Antibody swaps against NAD kinase

The target is NAD kinase (nadK) from Syntrophomonas wolfei subsp. wolfei: MKIILVNNRFKENTEKKAQEIAGQLSALNVEVIIDNGLDEPYAGTVDFIMVLGGDGTMLRAARRYGQRAIPVLGVNMGTVGFLSNIEINELAEYLPLILREEYSLEARMMLEVAVFQQQSLLTRVFCLNELLLRSNSPRMLSFALEISGQKLEPYRGDGLIVSTTTGSTAYSLSAGGPIADPQLDAFIVTPVASHIINKRPLVVSPEREISLHLLEEREAIIGIDGQIKMDFGAENRVLIKRAPHPLLMVNLKAKPFFTSIDRSLQRQ

The starting antibody Fv, with heavy (HC) and light (LC) chains each numbered sequentially: VH: QVQLVESGGGVVQPGRSLRLSCTASGFTFSNYGVHWVRQAPGKGLEWVAAISYEGSNKYYAESVKGRFTISRDNSKNILFLQMDSLRLEDTAVYYCAKDHFWFGRSSYGMDVWGQGTLVTFSS VL: DIQMTQSPSSVSASVGDRVTITCRASQGISSWLAWYQQKPGKAPKLLIYAARSLQSGVPSRFSGSGSGSDFTLTISSLQPEDFATYYCQQANSYPLTFGGGTKVEHK

All structures and binding outcomes here are computational estimates, and none has been measured.

Problem: What does HC Y32F/F101I/G104S do to the starting design?

Solution: It is predicted to stabilize the complex greatly and becomes the baseline. The start has no reliable placement on the target. Now HC F32 rests against target Q119, HC I101 meets target H213, and the new hydroxyl of HC S104 hydrogen-bonds to target E146. Any of the three swaps may contribute.

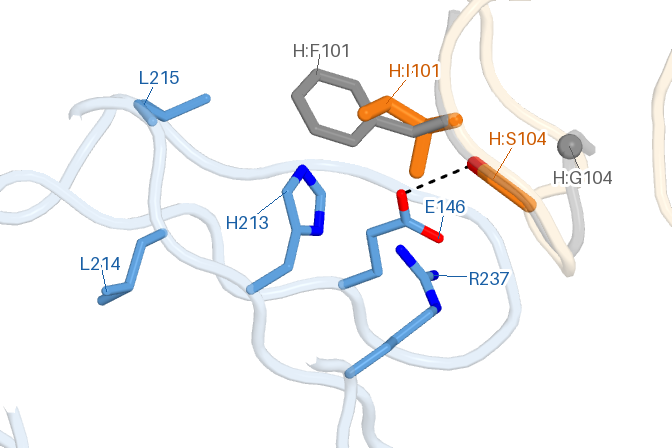
HC F101I/G104S near target E146, H213, L214, L215 and R237, with old side chains gray, new ones orange and target residues blue. The close-ups each come from a single predicted structure, whose polar contacts are dashed; a bond that most other predictions lack is treated as absent in the text.

Problem: How does HC H100Q/I101L/S104G fare?

Solution: The prediction is severe damage, so the baseline stays. No dependable pose remains. Glycine cannot supply the hydroxyl that bonds to target E146, a plausible cause, though the other swaps cannot be excluded.

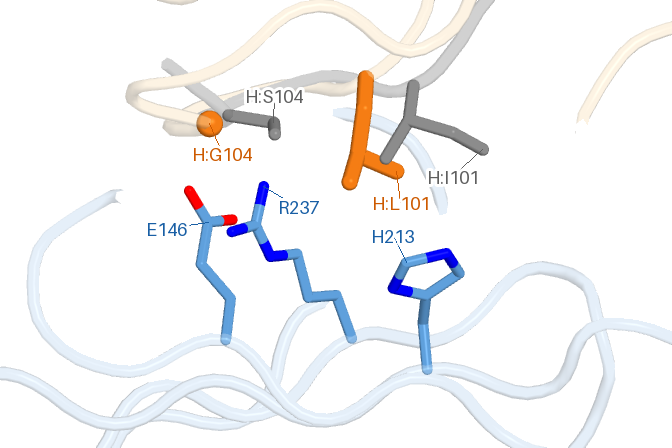
HC I101L/S104G beside target E146, H213 and R237.

Problem: What follows from HC V34M alone?

Solution: It is predicted to be probably harmful and is dropped. Neither side chain steadily touches the target, so the longer methionine may act indirectly. HC T28 and F103 gain contacts with target Q119 and L239 respectively, while HC W102 loses target Q119 and LC A50 loses target L215.

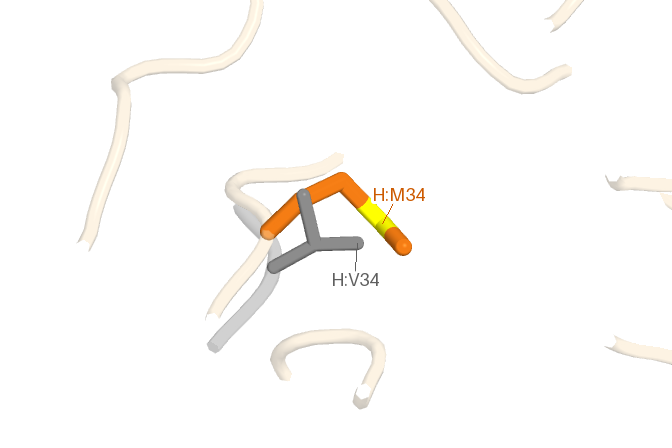
HC V34M, with no target residue close enough to draw.

Problem: This round pairs HC E54R with LC S30R. What happens?

Solution: The pair is predicted to be harmless but no improvement, and is not kept. HC 54 makes no steady contact either way. LC R30 still lies against target E153 and adds a hydrogen bond to the target K151 backbone. Extra contacts need not bring a predicted benefit.

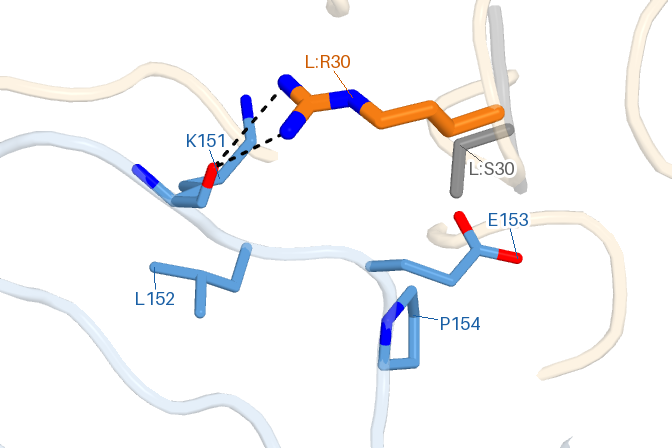
LC S30R with target K151, L152, E153 and P154.

Problem: What about HC I101L with LC S53T?

Solution: Predicted to be helpful, both enter the baseline. HC L101 keeps target H213 and also reaches target R237, perhaps because leucine branches farther from the backbone. LC T53 retains a hydroxyl and the bond to the target L215 backbone. HC N31 also gains a hydrogen bond to target Q119. Neither swap can take sole credit.

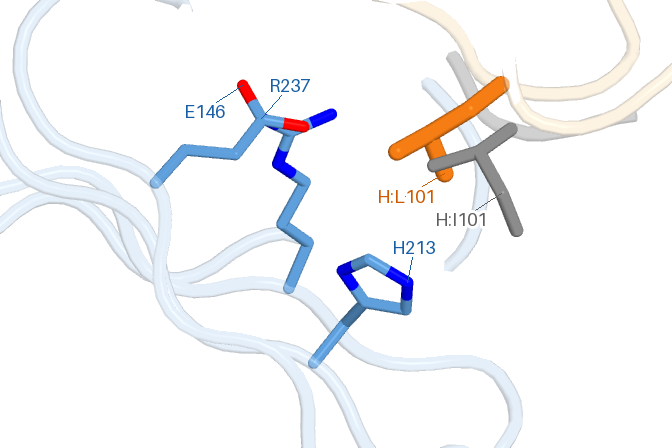
HC I101L among target E146, H213 and R237.

Problem: How does HC V34M/Y108W compare?

Solution: It is predicted to destabilize the complex and is discarded. HC Y108 lies against target E146, K151 and H213 and hydrogen-bonds to that glutamate. Tryptophan keeps the packing and adds target A144, but loses the bond. The bond from HC S106 to target K151 is among others lost. Added bulk may not repay these polar contacts, although HC V34M clouds the comparison.

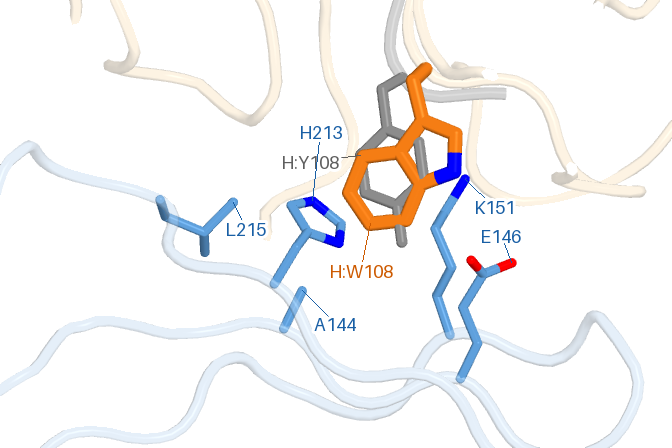
HC Y108W with target A144, E146, K151, H213 and L215.

Problem: What is the effect of HC V34M/G55A/L101I?

Solution: These swaps are predicted to be harmful, and the baseline holds. HC 34 and 55 have no steady target partners. HC I101 keeps target H213 but gives up target R237, and HC N31 loses its bond to target Q119. Those losses may explain the decline.

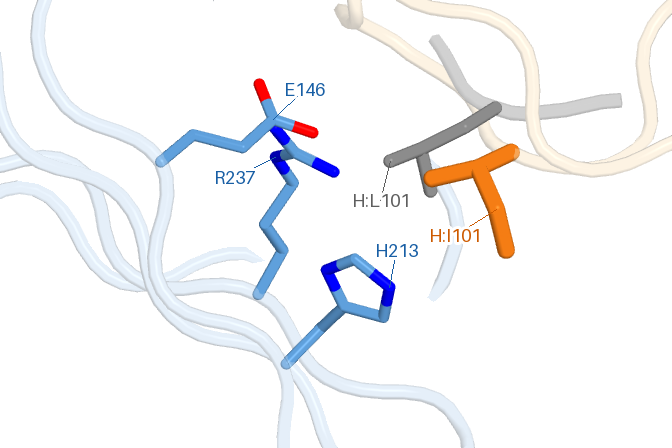
HC L101I near target E146, H213 and R237.

Problem: Where does HC S30Y/V34M lead?

Solution: The combination is predicted to be damaging and is set aside. The new aromatic ring finds no lasting target contact, nor does the methionine. LC T53 loses its bond to the target L215 backbone, which suggests an indirect shift in fit.

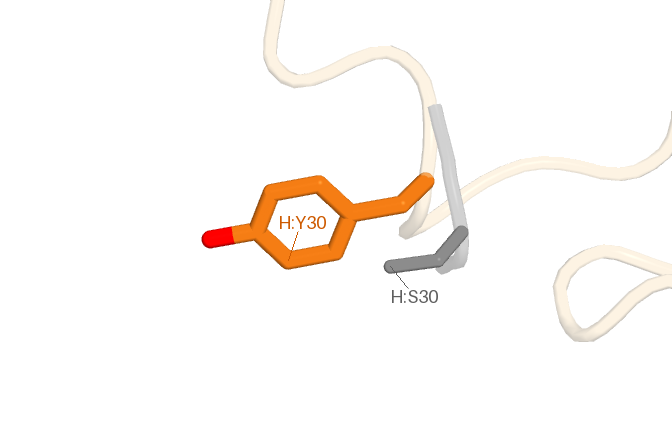
HC S30Y, with no target residue within drawing distance.

Problem: What does HC W102G do by itself?

Solution: It is predicted to destabilize the complex severely, so tryptophan stays. HC W102 packs against target Q118, Q119 and R237, bonds to the target Q118 backbone, and uses its own backbone to bond to target R237. With glycine, no reliable pose emerges. Removing the ring probably costs an anchor and loosens the loop.

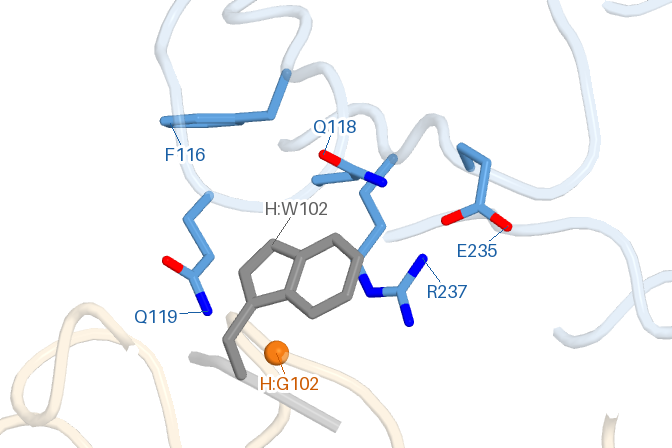
HC W102G beside target F116, Q118, Q119, E235 and R237.

Problem: This round combines HC F32H/S104G with LC T53S. What results?

Solution: The set is predicted to be very harmful and is rejected. Placement becomes uncertain. All three baseline residues have target partners: Q119 for HC F32, E146 for HC S104 and L215 for LC T53. Losing the HC S104 hydroxyl is again a suspect, but is not tested alone.

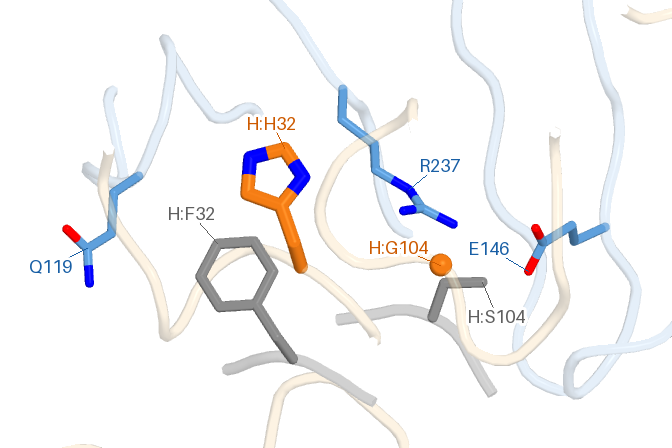
HC F32H/S104G with target Q119, E146 and R237.

Problem: What does HC W102Y do by itself?

Solution: Tyrosine is predicted to be advantageous and joins the baseline. It preserves tryptophan's packing and hydrogen bonds while adding contact with target F116. The backbone of neighboring HC F103 gains a bond to target R237. The smaller ring may let the loop sit more snugly against these target strands.

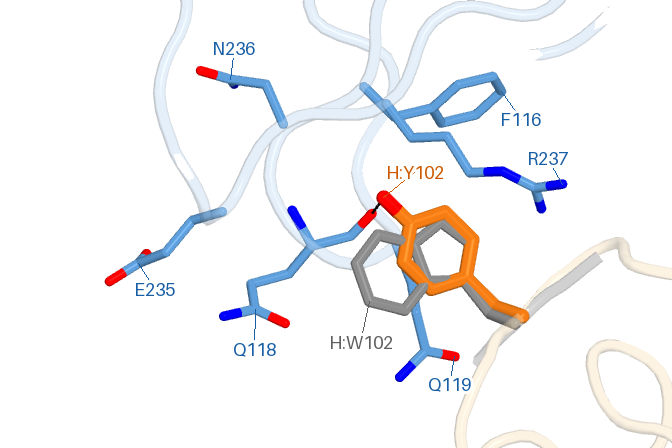
HC W102Y among target F116, Q118, Q119, E235, N236 and R237.

Problem: How does HC V34M/L101I fare here?

Solution: It is predicted to be tolerated, with no real change, and the baseline stays. HC L101 now touches only target R237, while isoleucine reaches both that residue and target H213. Either branched side chain appears workable in this setting.

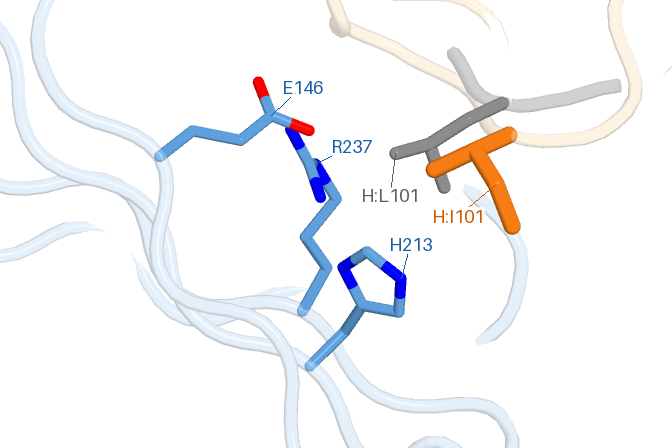
HC L101I beside target E146, H213 and R237.

Problem: What comes of HC V34M/G55A/Y102W?

Solution: The trio is predicted to destabilize the complex and is not adopted. HC 34 and 55 again lack steady contacts, while tryptophan at HC 102 gives up target F116. This agrees with the single swap that favors tyrosine.

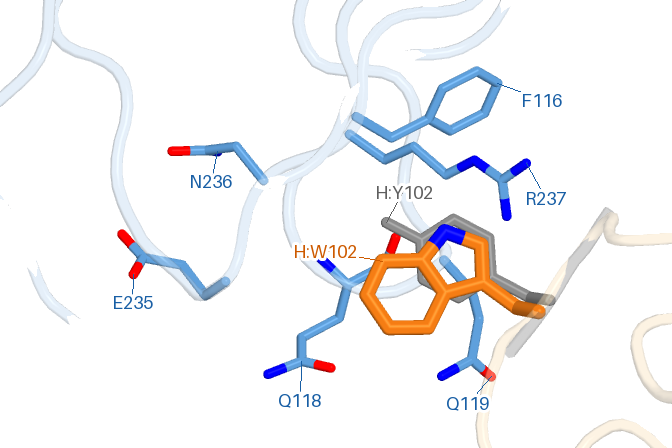
HC Y102W near target F116, Q118, Q119, E235, N236 and R237.

Problem: And HC V34M/Y102W with LC G28R?

Solution: This round is predicted to be highly damaging, leaving the baseline unchanged. The antibody has no dependable pose. Of the replaced residues, only HC Y102 steadily touches the target, and the contacts do not explain so large a decline.

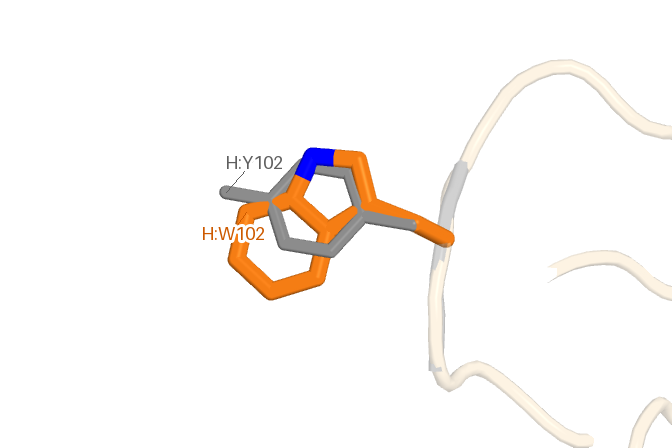
HC Y102W, with the old binder laid onto the new pose and no target residue near enough to draw.

Problem: What happens with HC V34M/Y102W/R105H?

Solution: It is predicted to be very harmful and is not carried forward. HC R105 forms a salt bridge with target E209. Histidine, shorter and mostly uncharged, only grazes target E146, G149 and E209. Losing the charge pair plausibly compounds the lost contact between HC 102 and target F116.

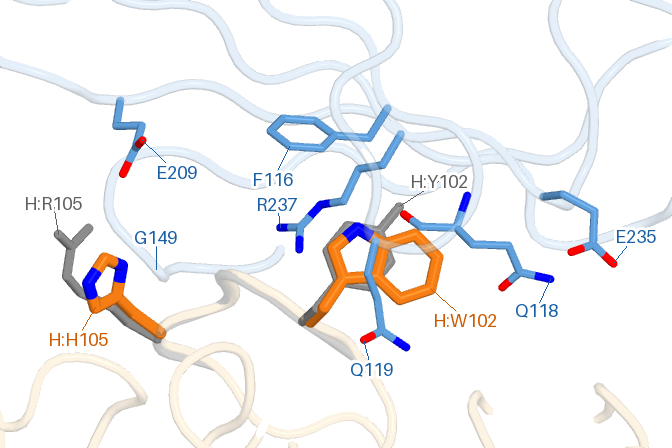
HC Y102W/R105H with target F116, Q118, Q119, G149, E209, E235 and R237.

The best design overall carries HC Y32F/F101L/W102Y/G104S and LC S53T. It is predicted to bind far better than the start, with moderate confidence in the modelled interface.

Its sequence is: VH: QVQLVESGGGVVQPGRSLRLSCTASGFTFSNFGVHWVRQAPGKGLEWVAAISYEGSNKYYAESVKGRFTISRDNSKNILFLQMDSLRLEDTAVYYCAKDHLYFSRSSYGMDVWGQGTLVTFSS VL: DIQMTQSPSSVSASVGDRVTITCRASQGISSWLAWYQQKPGKAPKLLIYAARTLQSGVPSRFSGSGSGSDFTLTISSLQPEDFATYYCQQANSYPLTFGGGTKVEHK

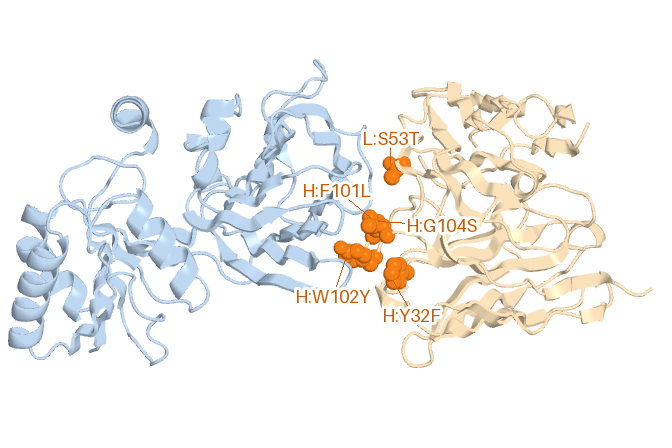
The final complex, with the target pale blue, the binder pale orange and side chains that differ from the start as orange spheres.

Against this target, the predictions favor an interface carried by the third HC loop. The clearest preference is an aromatic ring at HC 102, with tyrosine ahead of tryptophan. Grouped swaps suggest leucine or isoleucine at HC 101, hydroxyls at HC 104 and 108 for target E146, and a long, positive side chain at HC 105 for target E209. In support, HC N31 and F32 meet target Q119, and LC T53 bonds to the target L215 backbone. The aromatic HC F103 and LC W32 add packing but are never varied.

The predictions disfavor glycine at HC 102, and combinations that remove the polar partners of target E146 or E209. They give no reason to add bulk at HC 30, 34 or 55, where the larger side chains find no steady target contact.